Nanobody variants against a Bacteroidota response regulator receiver protein

Target, a response regulator receiver protein from Bacteroidota (possibly one domain of it): MKEVSILYICRNADIVDTMVRVINKTENWKGVGVQTDDQAMEIFSENNFDIILLGSGIEDASEKRLRSYFTSRCEDVIVIQHYGGGSGLLQTEILQALSQKE

Starting nanobody, numbered sequentially along the chain: QVQLQESGGGLVQAGGSLRLSCAASGSTISNSQVGWYRQAPGKQRELVAVIAKGITYYADSVKGRFTISRDNAKNTVYLQMDSLRPEDTAVYYCNANIVEYDSGSYWGQGTQVTVSS

Computed backbone of the complex, before any changes:
Amino acid sequence: MKEVSILYICRNADIVDTMVRVINKTENWKGVGVQTDDQAMEIFSENNFDIILLGSGIEDASEKRLRSYFTSRCEDVIVIQHYGGGSGLLQTEILQALSQKE
Amino acid sequence: QVQLQESGGGLVQAGGSLRLSCAASGSTISNSQVGWYRQAPGKQRELVAVIAKGITYYADSVKGRFTISRDNAKNTVYLQMDSLRPEDTAVYYCNANIVEYDSGSYWGQGTQVTVSS
């Protein structure tokens, strides 16, 4: 089973904590969560990620900057905006995104 | 009851080394995101390093000098701090996002690191 590395970004610390727990409970998933654009760009530069999840509250300008930063450095990375606060559909969203890659 | 205990702080001369420990009790941290933060007097708390499930991160100010690691058998996360500078002086805190028990995010009480010139 192939491991999936996920970077989660959300301004709300409690939501980051919740989403990182959900990700890291999932077998074959590795997750780390951060709150700021600078933290996200720094951690991305030092690690390999398959999925970037943008949580609620990420400003339009930040989303554009982050997408540009990530895709210029890794053409295969998948950036997903997760609009819901809950984790119920997360696995489906991740698996669907990965399948659309091929 | 989940508790985090930092240790290993102290007074050290510039260029020296310290190893901080964050020992967890009441739950395992083997799959948890654990971060080291620091807060200098009059400044906001800042993230220093993170270890998660196979992923590490370092703030630019500490790259190449600090190393975060985890010993799952001891349920402990370490921060090895080499080539210390006076600007590293701060209270260092660990934070763990516990996944093994339905309890959330925890902070330790902090350990003082003082680097003299």
């Amino acid at each position: 089973m192939k491991e999936v590395s996920i970077l989660y970004i959300c301004r709300n610390a409690d939501i980051v904590d919740t989403m990182v727990r959900v990700i890291n409970k999932t077998e074959n998933w590795k997750g780390v969560g951060v709150q700021t654009d600078d933290q996200a760009m720094e951690i991305f530069s030092e690690n390999n990620f398959d999925i970037i999840l943008l949580g609620s509250g990420i400003e339009d300008a930040s989303e554009k900057r982050l997408r540009s930063y990530f895709t210029s450095r890794c053409e295969d990375v998948i950036v997903i905006q997760h609009y819901g606060g809950g984790s119920g559909l997360l696995q489906t969203e991740i698996l669907q995104a990965l399948s659309q890659k091929e | 009851q989940v508790q985090l205990q930092e240790s290993g702080g102290g007074l050290v001369q510039a260029g020296g080394s310290l190893r901080l420990s964050c020992a967890a009790s009441g739950s395992t941290i083997s799959n948890s995101q654990v971060g080291w933060y620091r807060q200098a007097p009059g400044k906001q708390r800042e993230l220093v390093a993170v270890i998660a499930k196979g992923i590490t991160y370092y703030a630019d100010s500490v790259k190449g000098r600090f190393t975060i690691s985890r010993d799952n058998a001891k349920n402990t996360v370490y921060l090895q701090m080499d080539s210390l500078r006076p600007e590293d002086t701060a209270v260092y805190y660990c934070n763990a996002n516990i996944v093994e028990y339905d309890s959330g995010s925890y902070w330790g009480q902090g350990t003082q690191v003082t680097v003299s010139s």

All structures and outcomes below came from computation, and none was measured in an experiment.

1. Replacing Y with K at position 57, in the binder's CDR2, lowered predicted affinity. Neither this variant nor the starting design docked reliably, so contacts could not explain the loss of rank on trading an aromatic ring for a charge. The starting design remained the current lead.

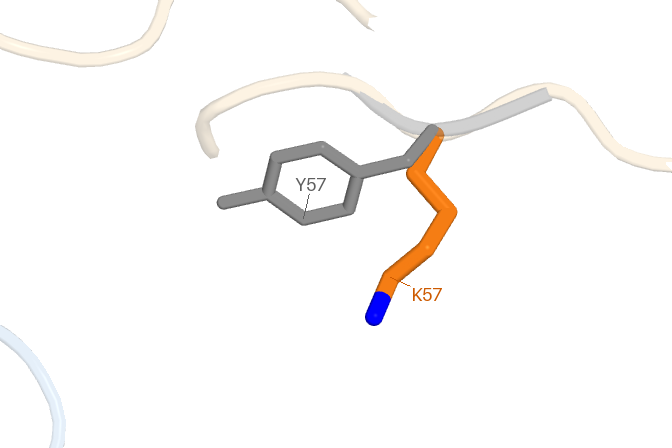
Y to K at position 57, with the old binder overlaid on the new pose and no target residue near enough to draw; close-ups show old side chains gray, new ones orange and target residues blue. The close-ups each come from a single predicted structure, whose polar contacts are dashed; some don't hold up in repeat predictions, and the text doesn't count them.

2. Predicted affinity fell with T to V at position 56 (CDR2) and G to L at position 104 (CDR3). Both added hydrophobic character, but the binder's placement remained uncertain.

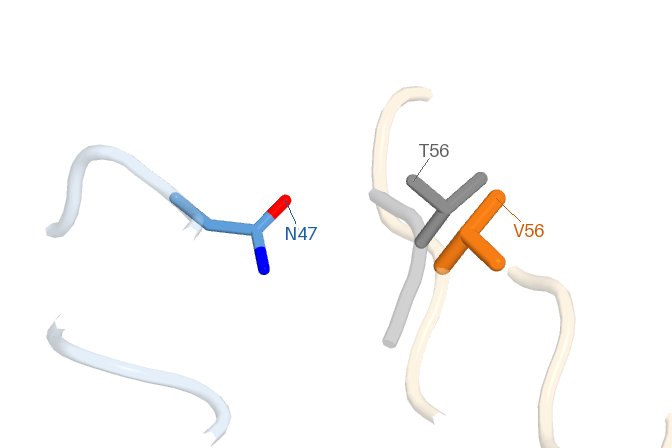
T to V at position 56, with target N47.

3. V to P at position 50 and K to L at position 53, both in CDR2, reduced predicted affinity. Proline restricts the backbone and leucine removes a charge, but without a dependable pose neither could be blamed.

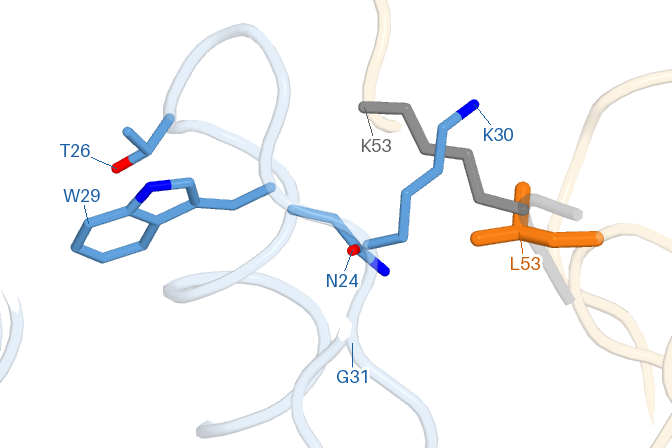
K to L at position 53, with target N24, W29 and K30.

4. With N to Y at position 97 and V to T at position 99, both in CDR3, predicted affinity dropped. The complex was still too uncertain to suggest why.

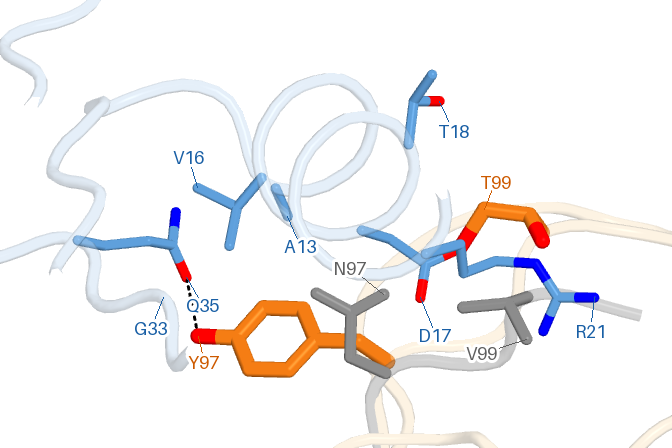
N to Y at position 97 and V to T at position 99, with the old binder overlaid on the new pose, near target D17 and R21.

5. I to F at position 55 raised predicted affinity. A credible pose emerged, with this CDR2 ring against target S5, the strand residues K30, G31 and V32, and the loop residues N47 and F49. Covering this partly hydrophobic patch probably helped anchor the binder. The variant became the current lead.

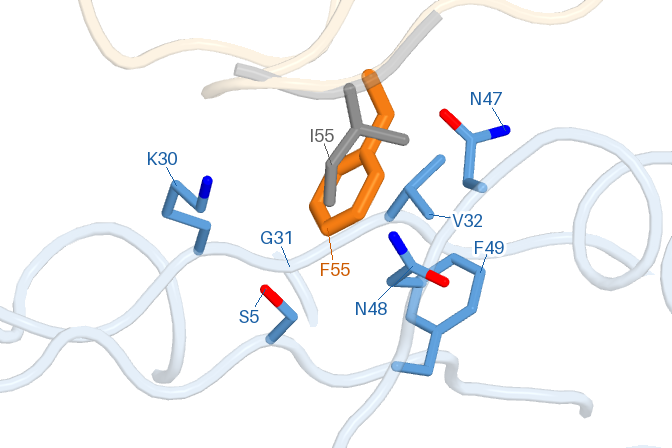
I to F at position 55, with target K30, G31, V32 and F49.

6. Y to F at position 57 and Y to W at position 101 lowered predicted affinity. In the current lead, binder Y57 lay against Q39, E42 and I43 on a target helix, while Y101 in CDR3 made no consistent contact. The variant's pose was unreliable. Losing a hydroxyl beside polar residues may have mattered, though the two replacements were not separated.

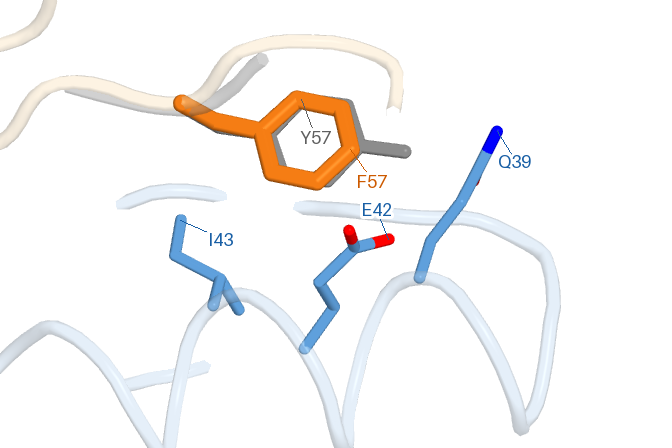
Y to F at position 57, with target Q39, E42 and I43.

7. Predicted affinity fell sharply when Y to F at position 57 was paired with N to E at position 95. Binder N95, in CDR3, had no lasting target contact, and the variant had no clear placement. Both variants carrying F57 had lost ground, which cast suspicion on the missing hydroxyl without proving its role.

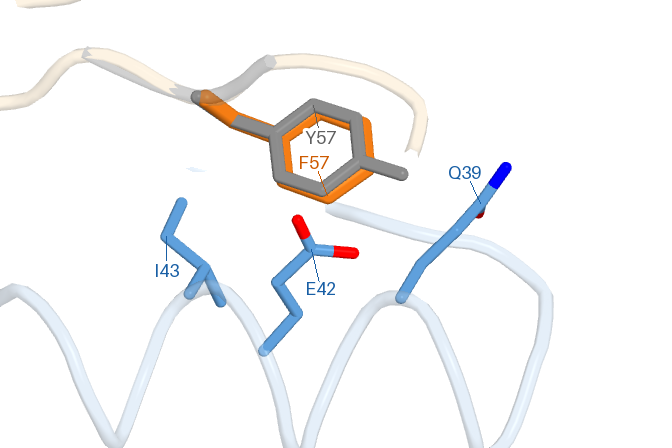
Y to F at position 57, with target Q39, E42 and I43.

8. A to I at position 52, F to I at position 55 and V to Y at position 99 together caused a large fall in predicted affinity. Binder A52 had touched target V32, F55 had covered the strand patch, and V99 had met target R21 and N24. No trustworthy pose remained. Crowding at 52 or 99, or reduced coverage at 55, could each have contributed.

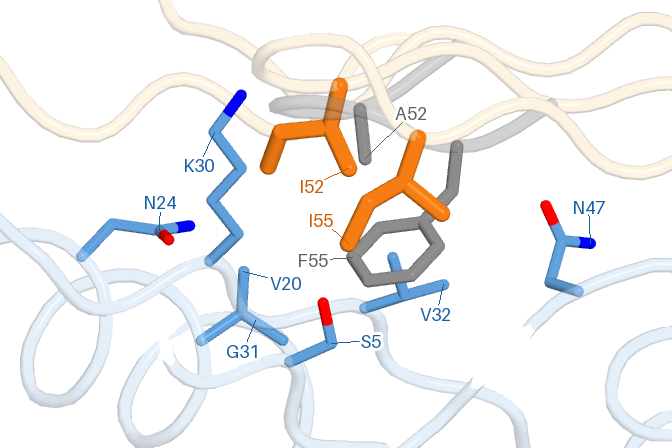
F to I at position 55 and A to I at position 52, with target K30, G31 and V32.

9. Y to L at position 57 with S to G at position 105 sent predicted affinity steeply down. The first removed the ring lying on target Q39, E42 and I43, and the second removed a CDR3 hydroxyl at the site of a hydrogen bond to target D17. Either loss might explain why docking became uncertain.

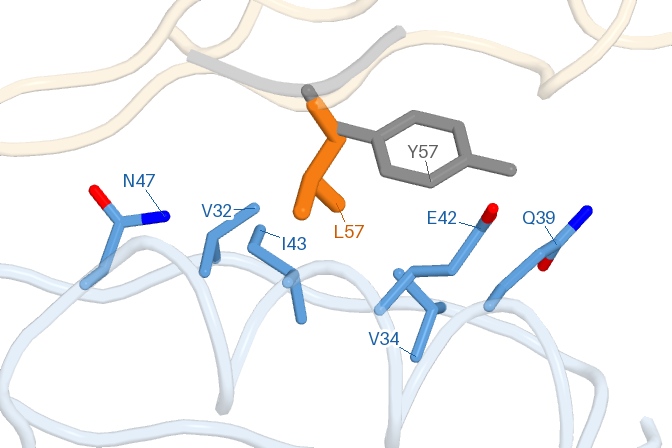
Y to L at position 57, overlaid on the earlier pose, with target Q39, E42 and I43.

10. Predicted affinity was much lower after I to R at position 98 and S to G at position 103. Both CDR3 residues had only grazed target R21, with S103 also brushing K25. An arginine near these positive charges may have been repelled, but the variant's pose was too doubtful to tell.

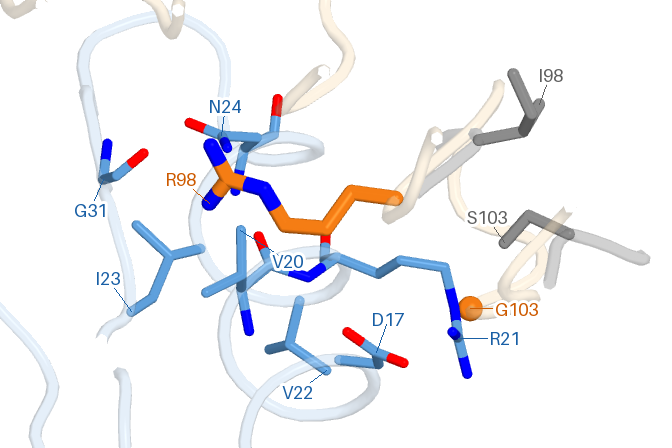
I to R at position 98 and S to G at position 103, overlaid on the earlier pose, with target D17, R21 and N24.

11. With Y to W at position 57 and N to I at position 97, predicted affinity rose. Binder W57 kept the contacts with target Q39, E42 and I43 and added a hydrogen bond to E42, consistent with the indole's NH donor. Binder I97 gave up the asparagine's hydrogen bonds to target R21 and the D17 backbone, but still rested against both residues and also reached the hydrophobic V20. The backbone of binder S103 gained a hydrogen bond to R21. Either replacement could have supplied the gain, and both passed into the current lead.

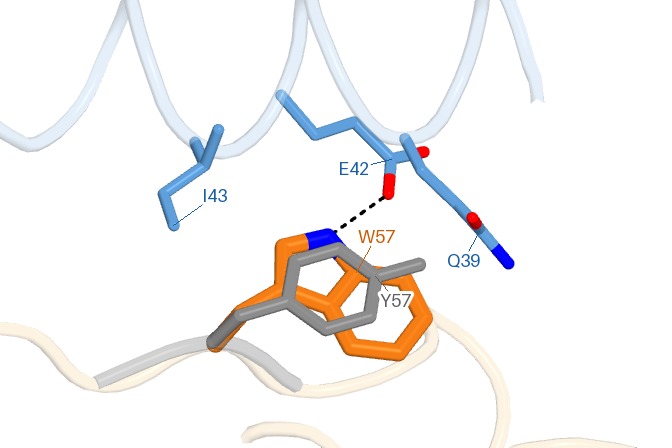
Y to W at position 57, with target Q39, E42 and I43.

12. Q to L at position 33 and S to N at position 105 cut predicted affinity severely. Binder Q33, in CDR1, had lain against target V20 and V32 and hydrogen-bonded to the backbone of target G33, a bond that a leucine side chain cannot make. Binder S105 had bonded to D17 through both backbone and side chain. With both sites altered, the pose was no longer dependable.

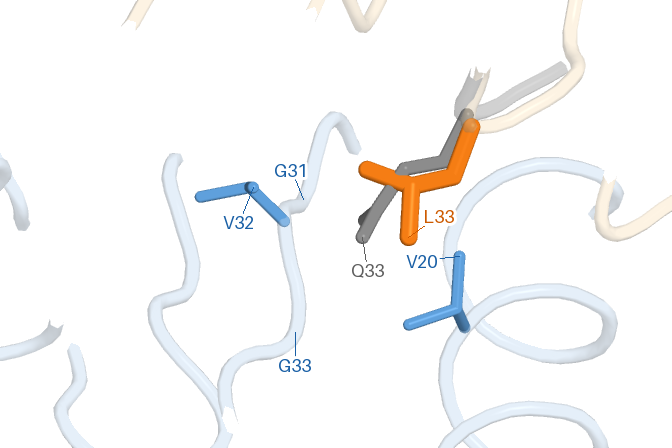
Q to L at position 33, overlaid on the earlier pose, with target V20, V32 and G33.

13. A large drop in predicted affinity followed G to Q at position 54 and G to R at position 104. Binder G54 had skimmed target K30 and N47, and G104 had skimmed D17 and R21. The variant did not dock convincingly, perhaps because these loops needed glycine's small size or backbone freedom.

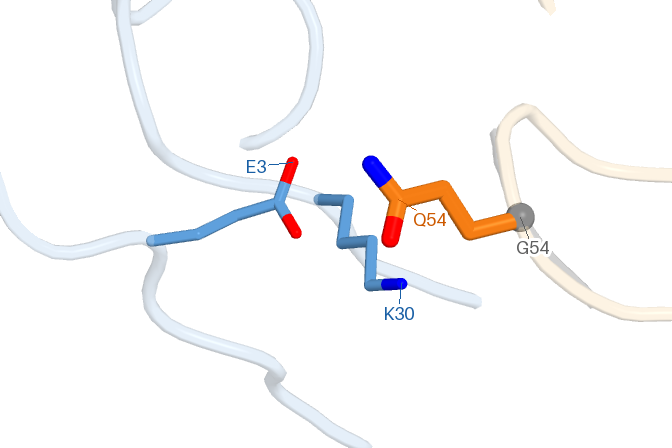
G to Q at position 54, overlaid on the earlier pose, with target E3 and K30.

14. On its own, Q to G at position 33 lowered predicted affinity greatly. It removed the side chain that had covered target V20 and V32 and bonded to the G33 backbone, and the pose became uncertain. This pointed to binder Q33 as an anchor, although added backbone flexibility may also have hurt.

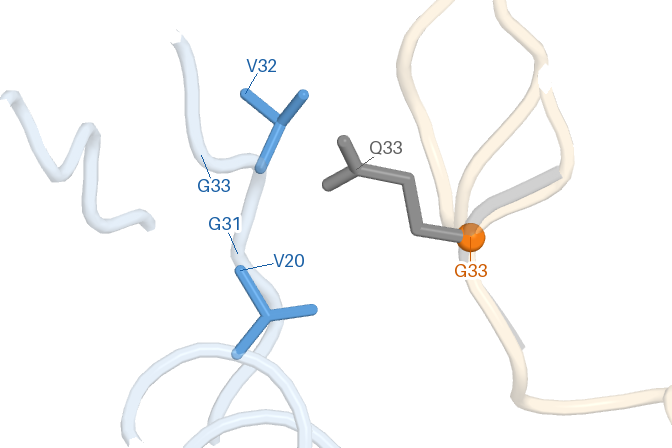
Q to G at position 33, overlaid on the earlier pose, with target V20, V32 and G33.

15. Predicted affinity also fell far with Q to H at position 33 and S to T at position 105. Both new residues can form hydrogen bonds, yet no reliable pose was found. Histidine may have lacked glutamine's reach toward target G33, or threonine's methyl may have fitted poorly beside target D17.

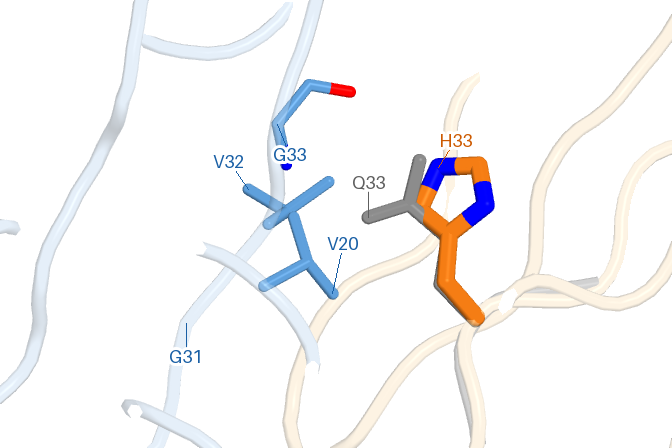
Q to H at position 33, overlaid on the earlier pose, with target V20, V32 and G33.

16. F to W at position 55 brought a steep decline in predicted affinity. Phenylalanine had fitted against the target's K30 to V32 strand, N47 and F49, whereas tryptophan left the binder without a clear placement. The double ring was probably too large for this patch.

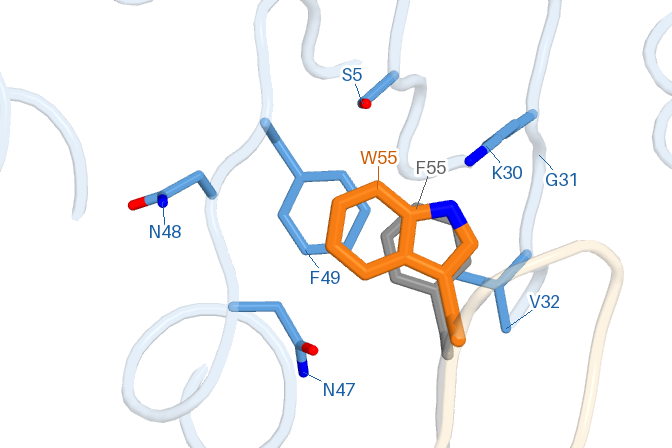
F to W at position 55, with target K30, V32, N47 and F49.

17. I to L at position 29 and Y to L at position 58 increased predicted affinity. Binder position 29, in CDR1, had no consistent target contact before or after. In CDR2, L58 grazed target E42 as the tyrosine had, and also E46. Such small differences did not explain the gain. Both replacements joined the current lead.

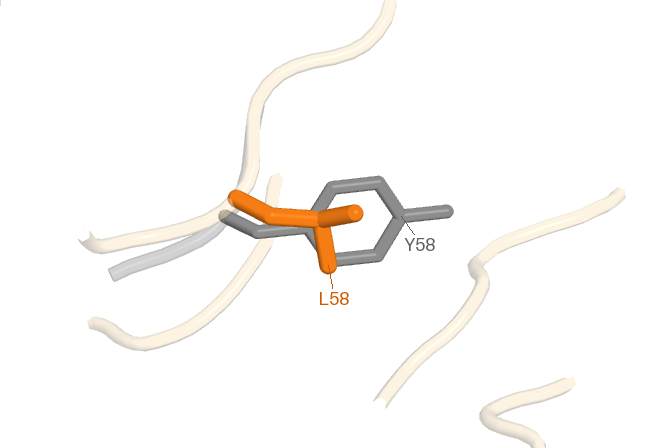
Y to L at position 58, with no target residue near enough to draw.

18. Predicted affinity rose with A to V at position 52, F to I at position 55 and Y to E at position 101. Binder V52 kept the contact with target V32, now with a larger hydrophobic side chain. Binder I55 retained K30, G31, V32 and F49 but lost S5 and N47. Binder E101 made no stable contact, and the Y101 backbone's hydrogen bond to target R21 was gone. The contacts did not single out a cause, but phenylalanine at 55 was evidently dispensable in this setting, unlike what variant 8 might have suggested. All three replacements entered the current lead.

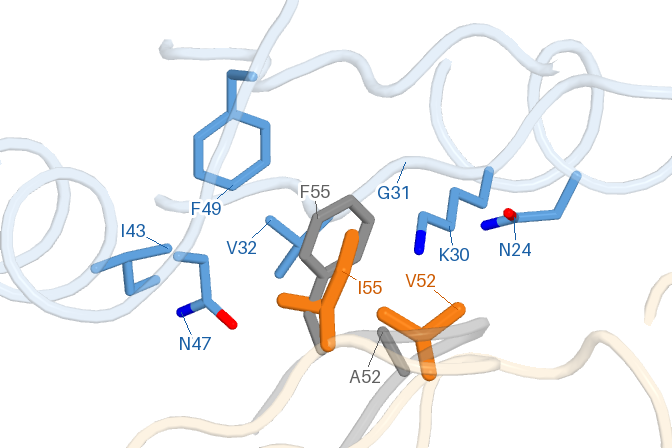
F to I at position 55 and A to V at position 52, with target K30, G31, V32 and F49.

19. V to M at position 99 made predicted affinity fall heavily. Binder M99 kept valine's contact with target R21 and added N24, while framework K63 came to rest against target E46. These added contacts did not account for the loss, and the current lead was unchanged.

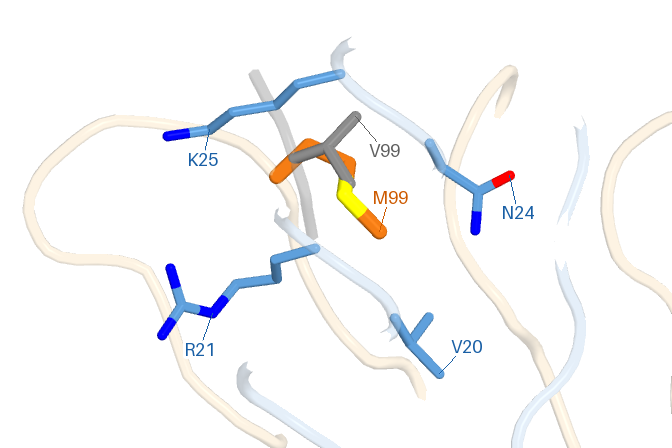
V to M at position 99, with target V20, R21, N24 and K25.

The best design was variant 18: QVQLQESGGGLVQAGGSLRLSCAASGSTLSNSQVGWYRQAPGKQRELVAVIVKGITWLADSVKGRFTISRDNAKNTVYLQMDSLRPEDTAVYYCNAIIVEEDSGSYWGQGTQVTVSS

It carried L29, V52, W57, L58, I97 and E101, with position 55 back at its original isoleucine. Its predicted affinity was far above that of the start, and its interface was modelled with moderate confidence.

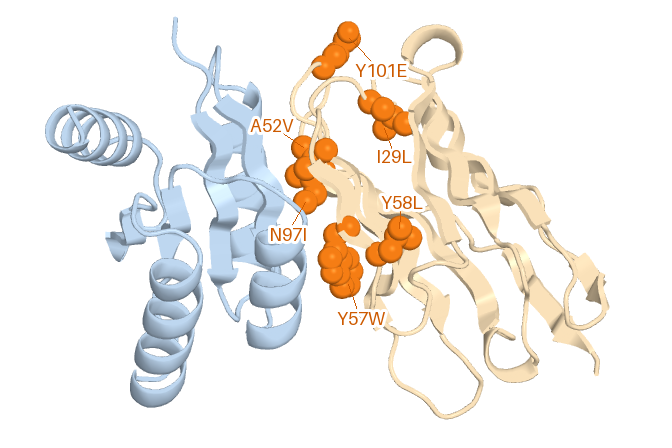
The final complex, with the target pale blue, the binder pale orange and side chains differing from the start as orange spheres.

The predictions favored a binder spanning the target's W29 to G33 strand and two helices. At the strand, they favored glutamine at binder position 33, covering V20 and V32 and bonding to the G33 backbone, with moderately sized hydrophobic residues at 52 and 55. Binder K53 added hydrogen bonds to the backbones of target N24 and W29, and the T56 backbone bonded to target N47.

On the helix bearing Q39, E42 and I43, the preferred designs had an aromatic hydrogen-bond donor at binder position 57, finally tryptophan. Framework K63 formed a salt bridge with target E46, although binder D60 remained near the like-charged E42. On the helix bearing D17, V20 and R21, the best design used branched hydrophobic residues at binder positions 97 and 99 and serine at 105 to bond with D17.

The clearest replacements to avoid, each lowering predicted affinity sharply on its own, were glycine at 33, tryptophan at 55 and methionine at 99. With less certainty, because they were tried only in combinations, the predictions also disfavored phenylalanine or leucine at 57, replacing S105, and long side chains in place of the binder's G54 and G104.